# Reading a nanobody interface with a bacterial DUF1902 protein

The target, a bacterial DUF1902 domain-containing protein: MMKIRVLVKDKDNNIIYYEDFFIKDRSQINEVSSKVSDKIIELESKYPYPDYEIDQNVSFENQNNKSDL

The starting nanobody: QVQLVESGGGSVQAGGSLRLSCAASGNTRRIKAVGWFRQAPGKEREGVAALITSSGSTYYADSVKGRFTVSLDNAKNTVYLQMNSLKPEDTALYYCAAALWATEDEDPAYIVYAYWGQGTQVTVSA

In silico complex, binder last:
């Protein structure tokens, strides 16, 4: 299972917002990618650069077991 | 934070060539991968090519291997898609996209693209 964390940092490098999205298999990639992109558009309106910075962290986990990354 | 503008689309006869450009601006240091996608009328958008910025590694859809080449000009913050031996089946709206995360350890299909351009039309006539 792939976890995508979209996060917003302020100038002090504090995370002031985050949201997690999950992809269990390849069939969900297009749907979840679209949701992530839409969320980033929204966040850029609320938290404009350079006062804020948006980042994307990704990790992999098995659905029923810990994933190797 | 990142803006992408495609250019270089147009009409060409089968067997011809076109080079698409994707100019990136804004917070471009955070870009970890650039992908090219295309969407023909009535079809789903499909991945065409990808480039990982740190290593220069490239990936291609089977339908374009040997005909298309993706490259990066760091000095211009511009990614190119060289399209040779064009076929009518290549007719589509072509998009570039940028990801803030990438890895070579996983299938490039798992790269999630955060920023998208508006697209540039490529039309290939018989």
């Amino acid at each position: 299972m792939m976890k995508i964390r979209v996060l917003v940092k302020d100038k002090d490098n504090n995370i002031i917002y985050y949201e997690d999205f999950f992809i269990k298999d390849r069939s969900q990639i297009n749907e979840v990618s679209s949701k992530v992109s839409d969320k980033i558009i929204e966040l850029e309106s609320k938290y404009p650069y350079p006062d804020y910075e948006i980042d994307q962290n990704v990790s992999f986990e098995n659905q029923n077991n810990k994933s190797d990354l | 934070q990142v803006q992408l503008v495609e250019s270089g689309g147009g009409s060409v006869q089968a067997g011809g060539s076109l080079r698409l450009s994707c100019a990136a601006s804004g917070n471009t240091r955070r870009i970890k991968a650039v992908g090219w996608f295309r969407q023909a009328p009535g079809k789903e958008r499909e991945g065409v090519a990808a480039l990982i910025t740190s290593s220069g590694s490239t990936y291609y859809a089977d339908s374009v291997k040997g005909r298309f080449t993706v490259s990066l000009d760091n000095a211009k913050n511009t990614v190119y898609l060289q399209m040779n031996s064009l076929k009518p089946e290549d007719t589509a709206l072509y998009y570039c996209a940028a990801a803030l995360w990438a890895t070579e350890d996983e299938d490039p299909a798992y790269i999630v693209y955060a920023y998208w351009g508006q697209g540039t039309q490529v039309t290939v006539s018989a």

The site spans target strands carrying M2, I4 and E53 to F60, helical residues from R26 to E44, and loop residue Y49. The binder meets it through Q1, CDR1 and CDR3. Numbering is sequential along each chain, without an antibody scheme.

All structures and binding effects here are computed, and none of these nanobodies has been made or assayed. Each trial alters the reference, the best design so far.

## Trial 1

Problem: After the A114V substitution, does binding go down?

Solution: No, predicted binding stays about level, so the reference stands. In CDR3, A114 only grazes target S37, I40 and Q56, whereas valine packs against I40. Neither this nor new polar contacts elsewhere bring a clear benefit.

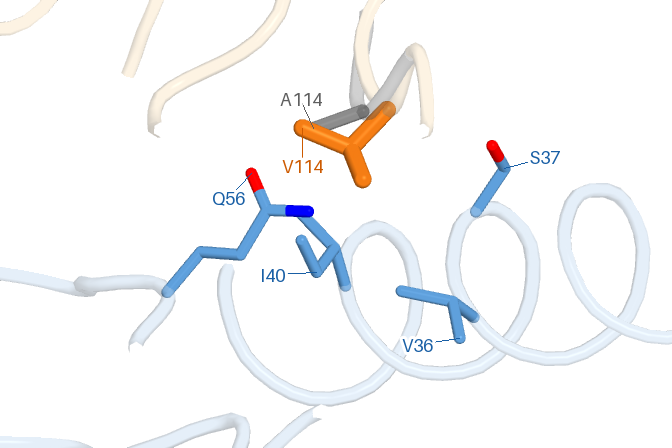
A114V beside target V36, S37, I40 and Q56, with the old side chain gray, the new one orange and target residues blue. The close-ups each come from a single predicted structure, whose polar contacts are dashed; only those that persist from model to model count as bonds in the text.

## Trial 2

Problem: Would dropping E106P from the panel mean missing a better binder?

Solution: No, drop it; predicted binding declines. E106 in CDR3 rests on target F60, while proline makes no lasting contact. Binder W101 also leaves F60, and binder D107 loses its salt bridge to target R26, suggesting that the rigid proline disturbs the surrounding loop.

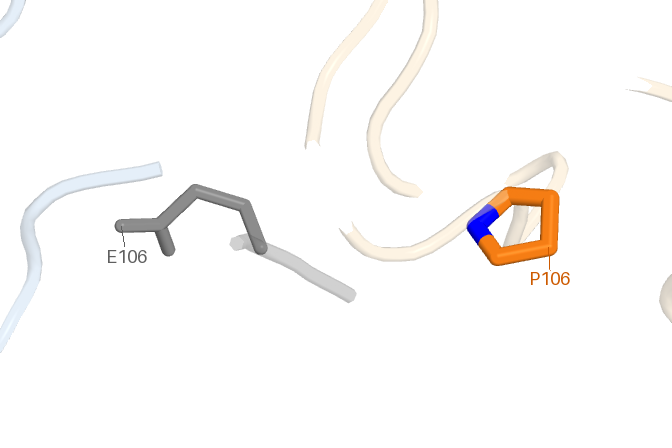
E106P, with the old binder laid onto the new pose and no target residue near enough to draw.

## Trial 3

Problem: Do R30D and L100A together damage binding?

Solution: They do; predicted binding suffers greatly. R30 in CDR1 forms salt bridges with target E53 and D55, and L100 in CDR3 packs against target D55 and Q56. The variant cannot be placed reliably. Charge repulsion and lost packing are both plausible causes, but their effects cannot be separated.

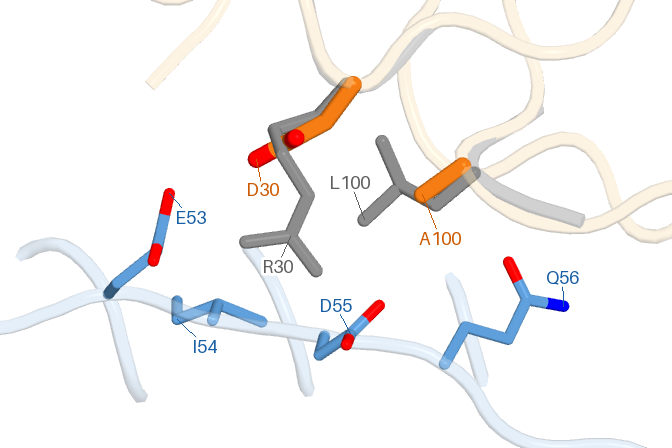
R30D and L100A laid onto the earlier design's pose, near target E53, I54, D55 and Q56.

## Trial 4

Problem: I need a binder at least as good as the reference. Does E106W with Y110M clear that bar?

Solution: Yes, it roughly matches it in prediction, and the reference stays. Tryptophan keeps the contact with target F60, and methionine covers target M2, R26 and I29 as tyrosine does. Both CDR3 positions seem to tolerate other bulky side chains, at least together.

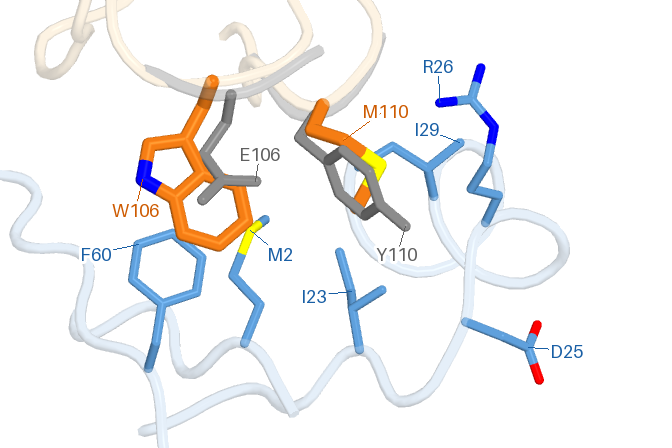
E106W and Y110M with target M2, R26, I29 and F60.

## Trial 5

Problem: Does binding fall after Y115F?

Solution: No, predicted binding rises instead, making this the new reference. Y115 in CDR3 packs on target I40 and E44 and hydrogen-bonds to E44. Phenylalanine keeps the packing without the hydroxyl, so the ring appears to be what matters. Elsewhere, binder W101 and A114 gain packing on target M2 and Q56, respectively.

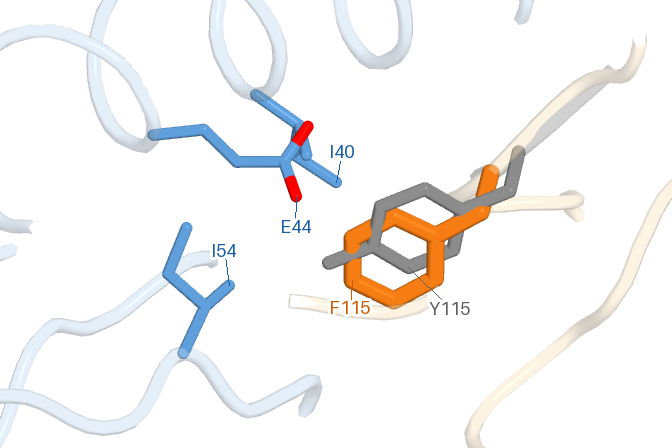
Y115F beside target I40, E44 and I54.

## Trial 6

Problem: I'm tempted to drop A109L. Would I miss a better binder?

Solution: Yes, keep it; it is predicted to bind far better and becomes the reference. Its own contacts do not explain this: A109 in CDR3 brushes target R26 and I29, and leucine has no stable contact. The effect may be indirect. Binder R45 gains a backbone hydrogen bond to target N30 and binder L100 packs on target I54, although the salt bridge from binder D107 to target R26 disappears.

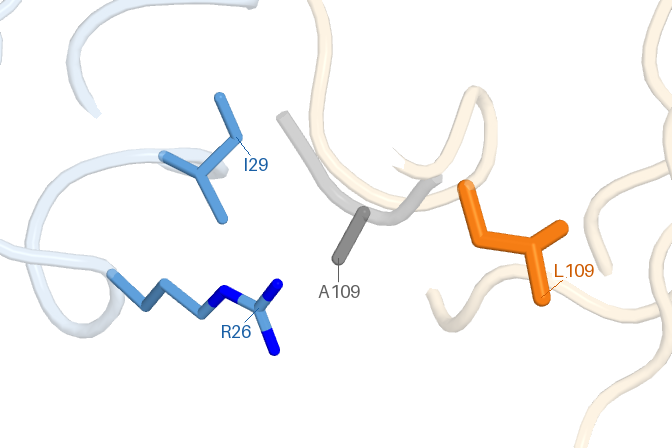
A109L near target R26 and I29.

## Trial 7

Problem: Is the combination of D107N and V112D harmful to binding?

Solution: It is; predicted binding suffers badly. In CDR3, D107 hardly reaches target R26, and asparagine holds no contact. V112 packs on target I4 and V36, whereas aspartate sits against target S33 and S34 in a different pose. The cost of burying a charge is a likely cause, though the pair does not isolate it.

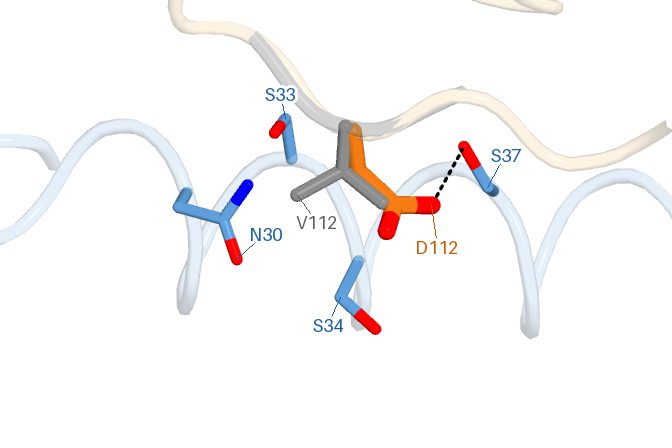
V112D near target N30, S33, S34 and S37, with the old binder laid onto the new pose.

## Trial 8

Problem: Is N27L at least as good as the reference?

Solution: No, it falls far short in prediction. N27 in CDR1 packs on target Y49 and hydrogen-bonds to target E53. Leucine touches both but cannot form that bond, suggesting that packing alone is insufficient here.

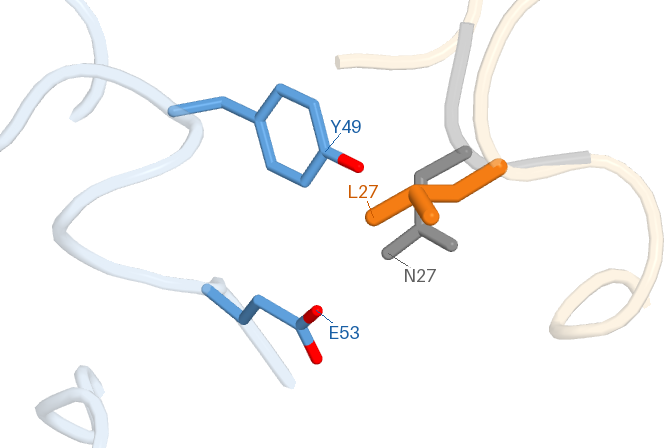
N27L beside target Y49 and E53.

## Trial 9

Problem: With N27W, does binding go down?

Solution: Yes, predicted binding drops sharply. Tryptophan keeps neither of asparagine's contacts with target Y49 and E53. Binder Q1 also loses its hydrogen bonds to target E44 and I54, so the large ring may unsettle this whole end of the interface.

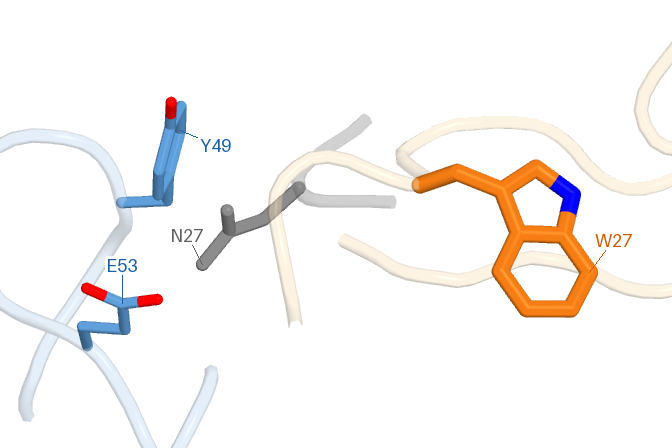
N27W with target Y49 and E53.

## Trial 10

Problem: Would leaving out W101L cost me a better binder?

Solution: No, leave it out; predicted binding declines steeply. W101 in CDR3 covers target V58 and F60, while leucine lies against target Q56, N57 and V58, short of F60. Binder L100 and E106 lose packing too. The broad indole probably supports its neighbours as well as covering the strand.

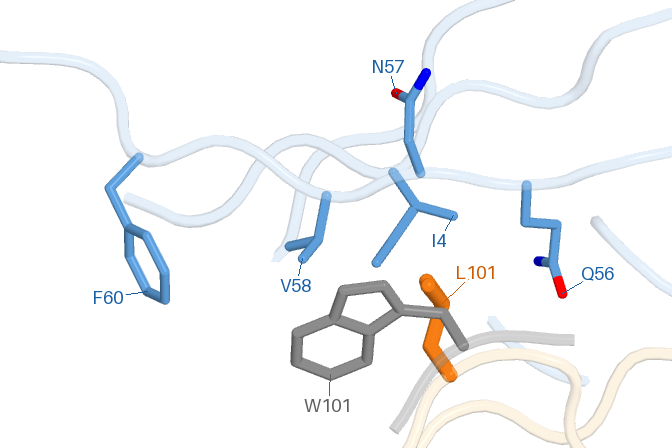
W101L with target I4, Q56, N57, V58 and F60.

## Trial 11

Problem: Does L100F damage binding?

Solution: It does, and the predicted loss is large. Leucine packs along target I54, D55 and Q56, while phenylalanine makes only a backbone hydrogen bond to Q56. A flat ring apparently fits this strand less well than a branched chain.

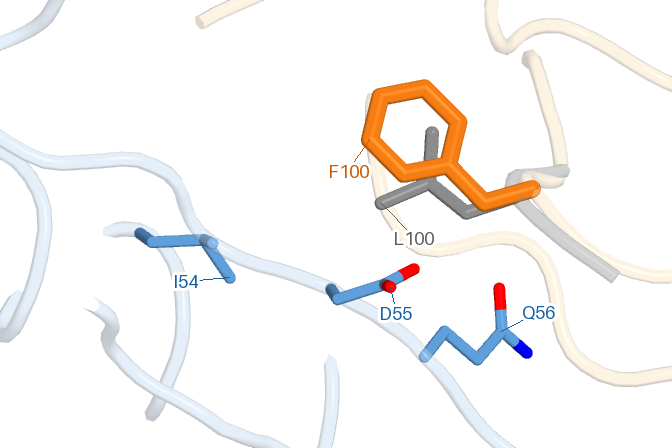
L100F beside target I54, D55 and Q56.

## Trial 12

Problem: Does D107E meet the bar set by the reference?

Solution: No, it falls short in prediction. Aspartate only skims target R26, and the longer glutamate forms a salt bridge with it. The contacts do not explain the decline, but they show that an added ion pair need not improve a design.

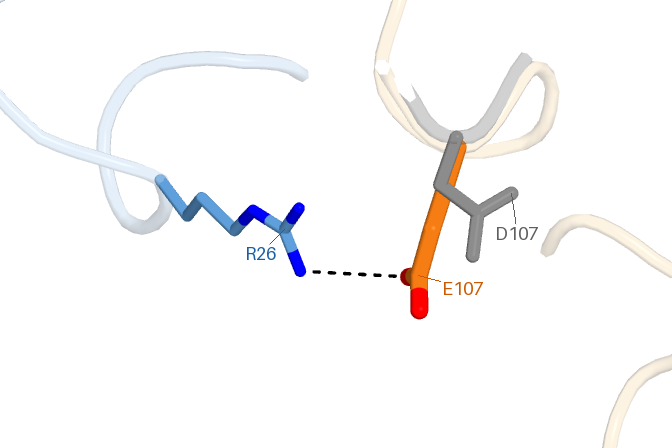
D107E with target R26.

## Trial 13

Problem: After N27Q and R30K together, is binding lower?

Solution: Yes, predicted binding goes down. Glutamine keeps the contacts with target Y49 and E53. Lysine keeps the salt bridges to target E53 and D55 and adds a hydrogen bond to the target I54 backbone, while binder L100 stops packing on I54. Altered geometry may be responsible, but neither substitution can be singled out.

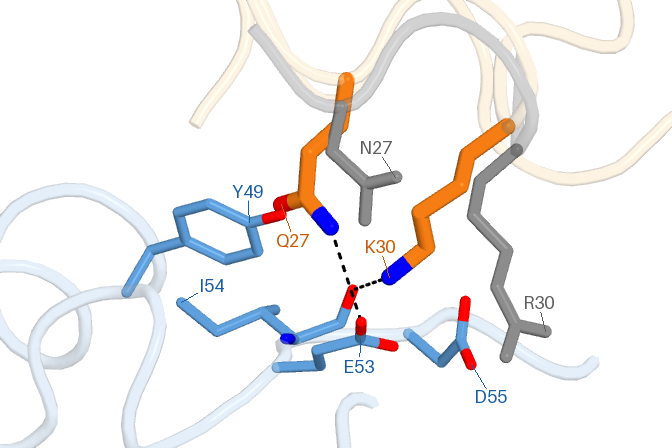
N27Q and R30K with target Y49, E53, I54 and D55.

## Trial 14

Problem: If I drop W101S from the panel, do I miss a better binder?

Solution: No, drop it; predicted binding is far weaker. Serine touches only target Q56, giving up V58 and F60, and binder L100 again leaves target I54. As with leucine, a smaller side chain seems unable to replace the indole.

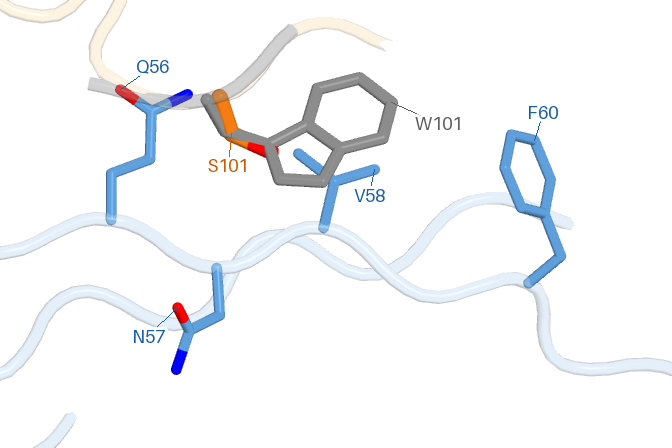
W101S with target Q56, N57, V58 and F60.

## Trial 15

Problem: Do R30S and E106F together hurt binding?

Solution: They don't; predicted binding improves, and this becomes the reference. Serine gives up the salt bridges to target E53 and D55, but also removes a positive charge near target K9. Phenylalanine extends the contact at 106 from target F60 to M2, K66 and L69. Wider packing and reduced repulsion could each contribute, so the credit belongs to the pair.

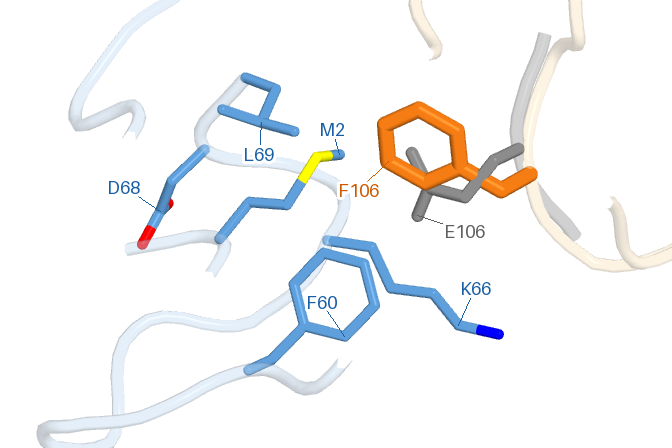
E106F with target M2, F60, K66, D68 and L69.

## Trial 16

Problem: Does V112T hold up against the reference?

Solution: No, it is predicted to fall far short. Threonine resembles valine in shape but replaces a methyl with a hydroxyl. It leaves target I4 and V36, hydrogen-bonds to target N30 and packs on S33 in a changed pose. Together with the V112D variant, this suggests that the position needs a nonpolar side chain.

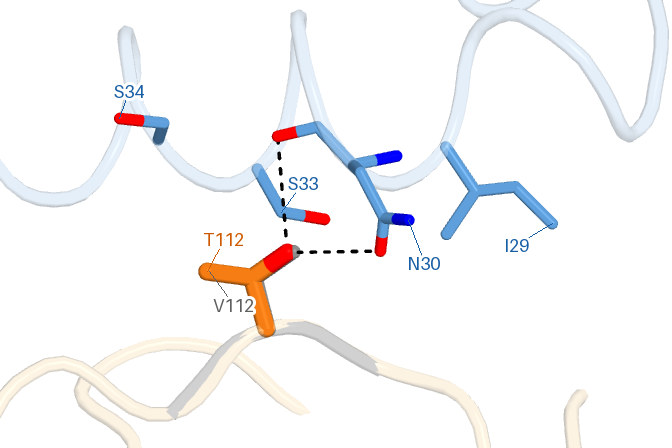
V112T near target I29, N30, S33 and S34, with the old binder laid onto the new pose.

## What this target wants

The best design carries R30S, E106F, A109L and Y115F, and is predicted to bind far better than the start, with a confidently modelled interface.

Its sequence: QVQLVESGGGSVQAGGSLRLSCAASGNTRSIKAVGWFRQAPGKEREGVAALITSSGSTYYADSVKGRFTVSLDNAKNTVYLQMNSLKPEDTALYYCAAALWATEDFDPLYIVYAFWGQGTQVTVSA

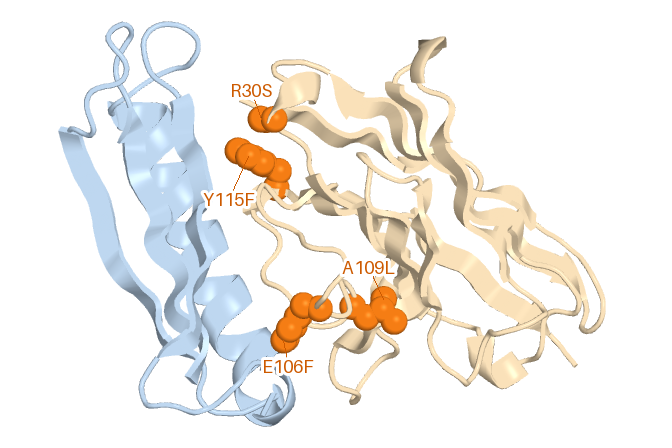
The final complex, with the target pale blue, the binder pale orange and side chains that differ from the start as orange spheres.

The predictions favor closely fitted hydrophobic side chains in CDR3: L100 along target I54 to Q56, W101 on target V58, V112 against target I4 and V36, and F115 on target I40 and E44. They also favor leucine at binder 109, for unclear reasons, and F106 against target M2, F60, K66 and L69, tried only alongside S30.

The favored polar contacts include binder N27 with target E53, binder Q1 with target E44 and I54, and the backbone bond from binder L100 to target Q56. Salt bridges from binder positions 30 and 107 appear dispensable.

The predictions argue against polar residues at binder 112, smaller side chains at 101, phenylalanine at 100, bulky hydrophobic residues at 27, proline at 106 and glutamate at 107.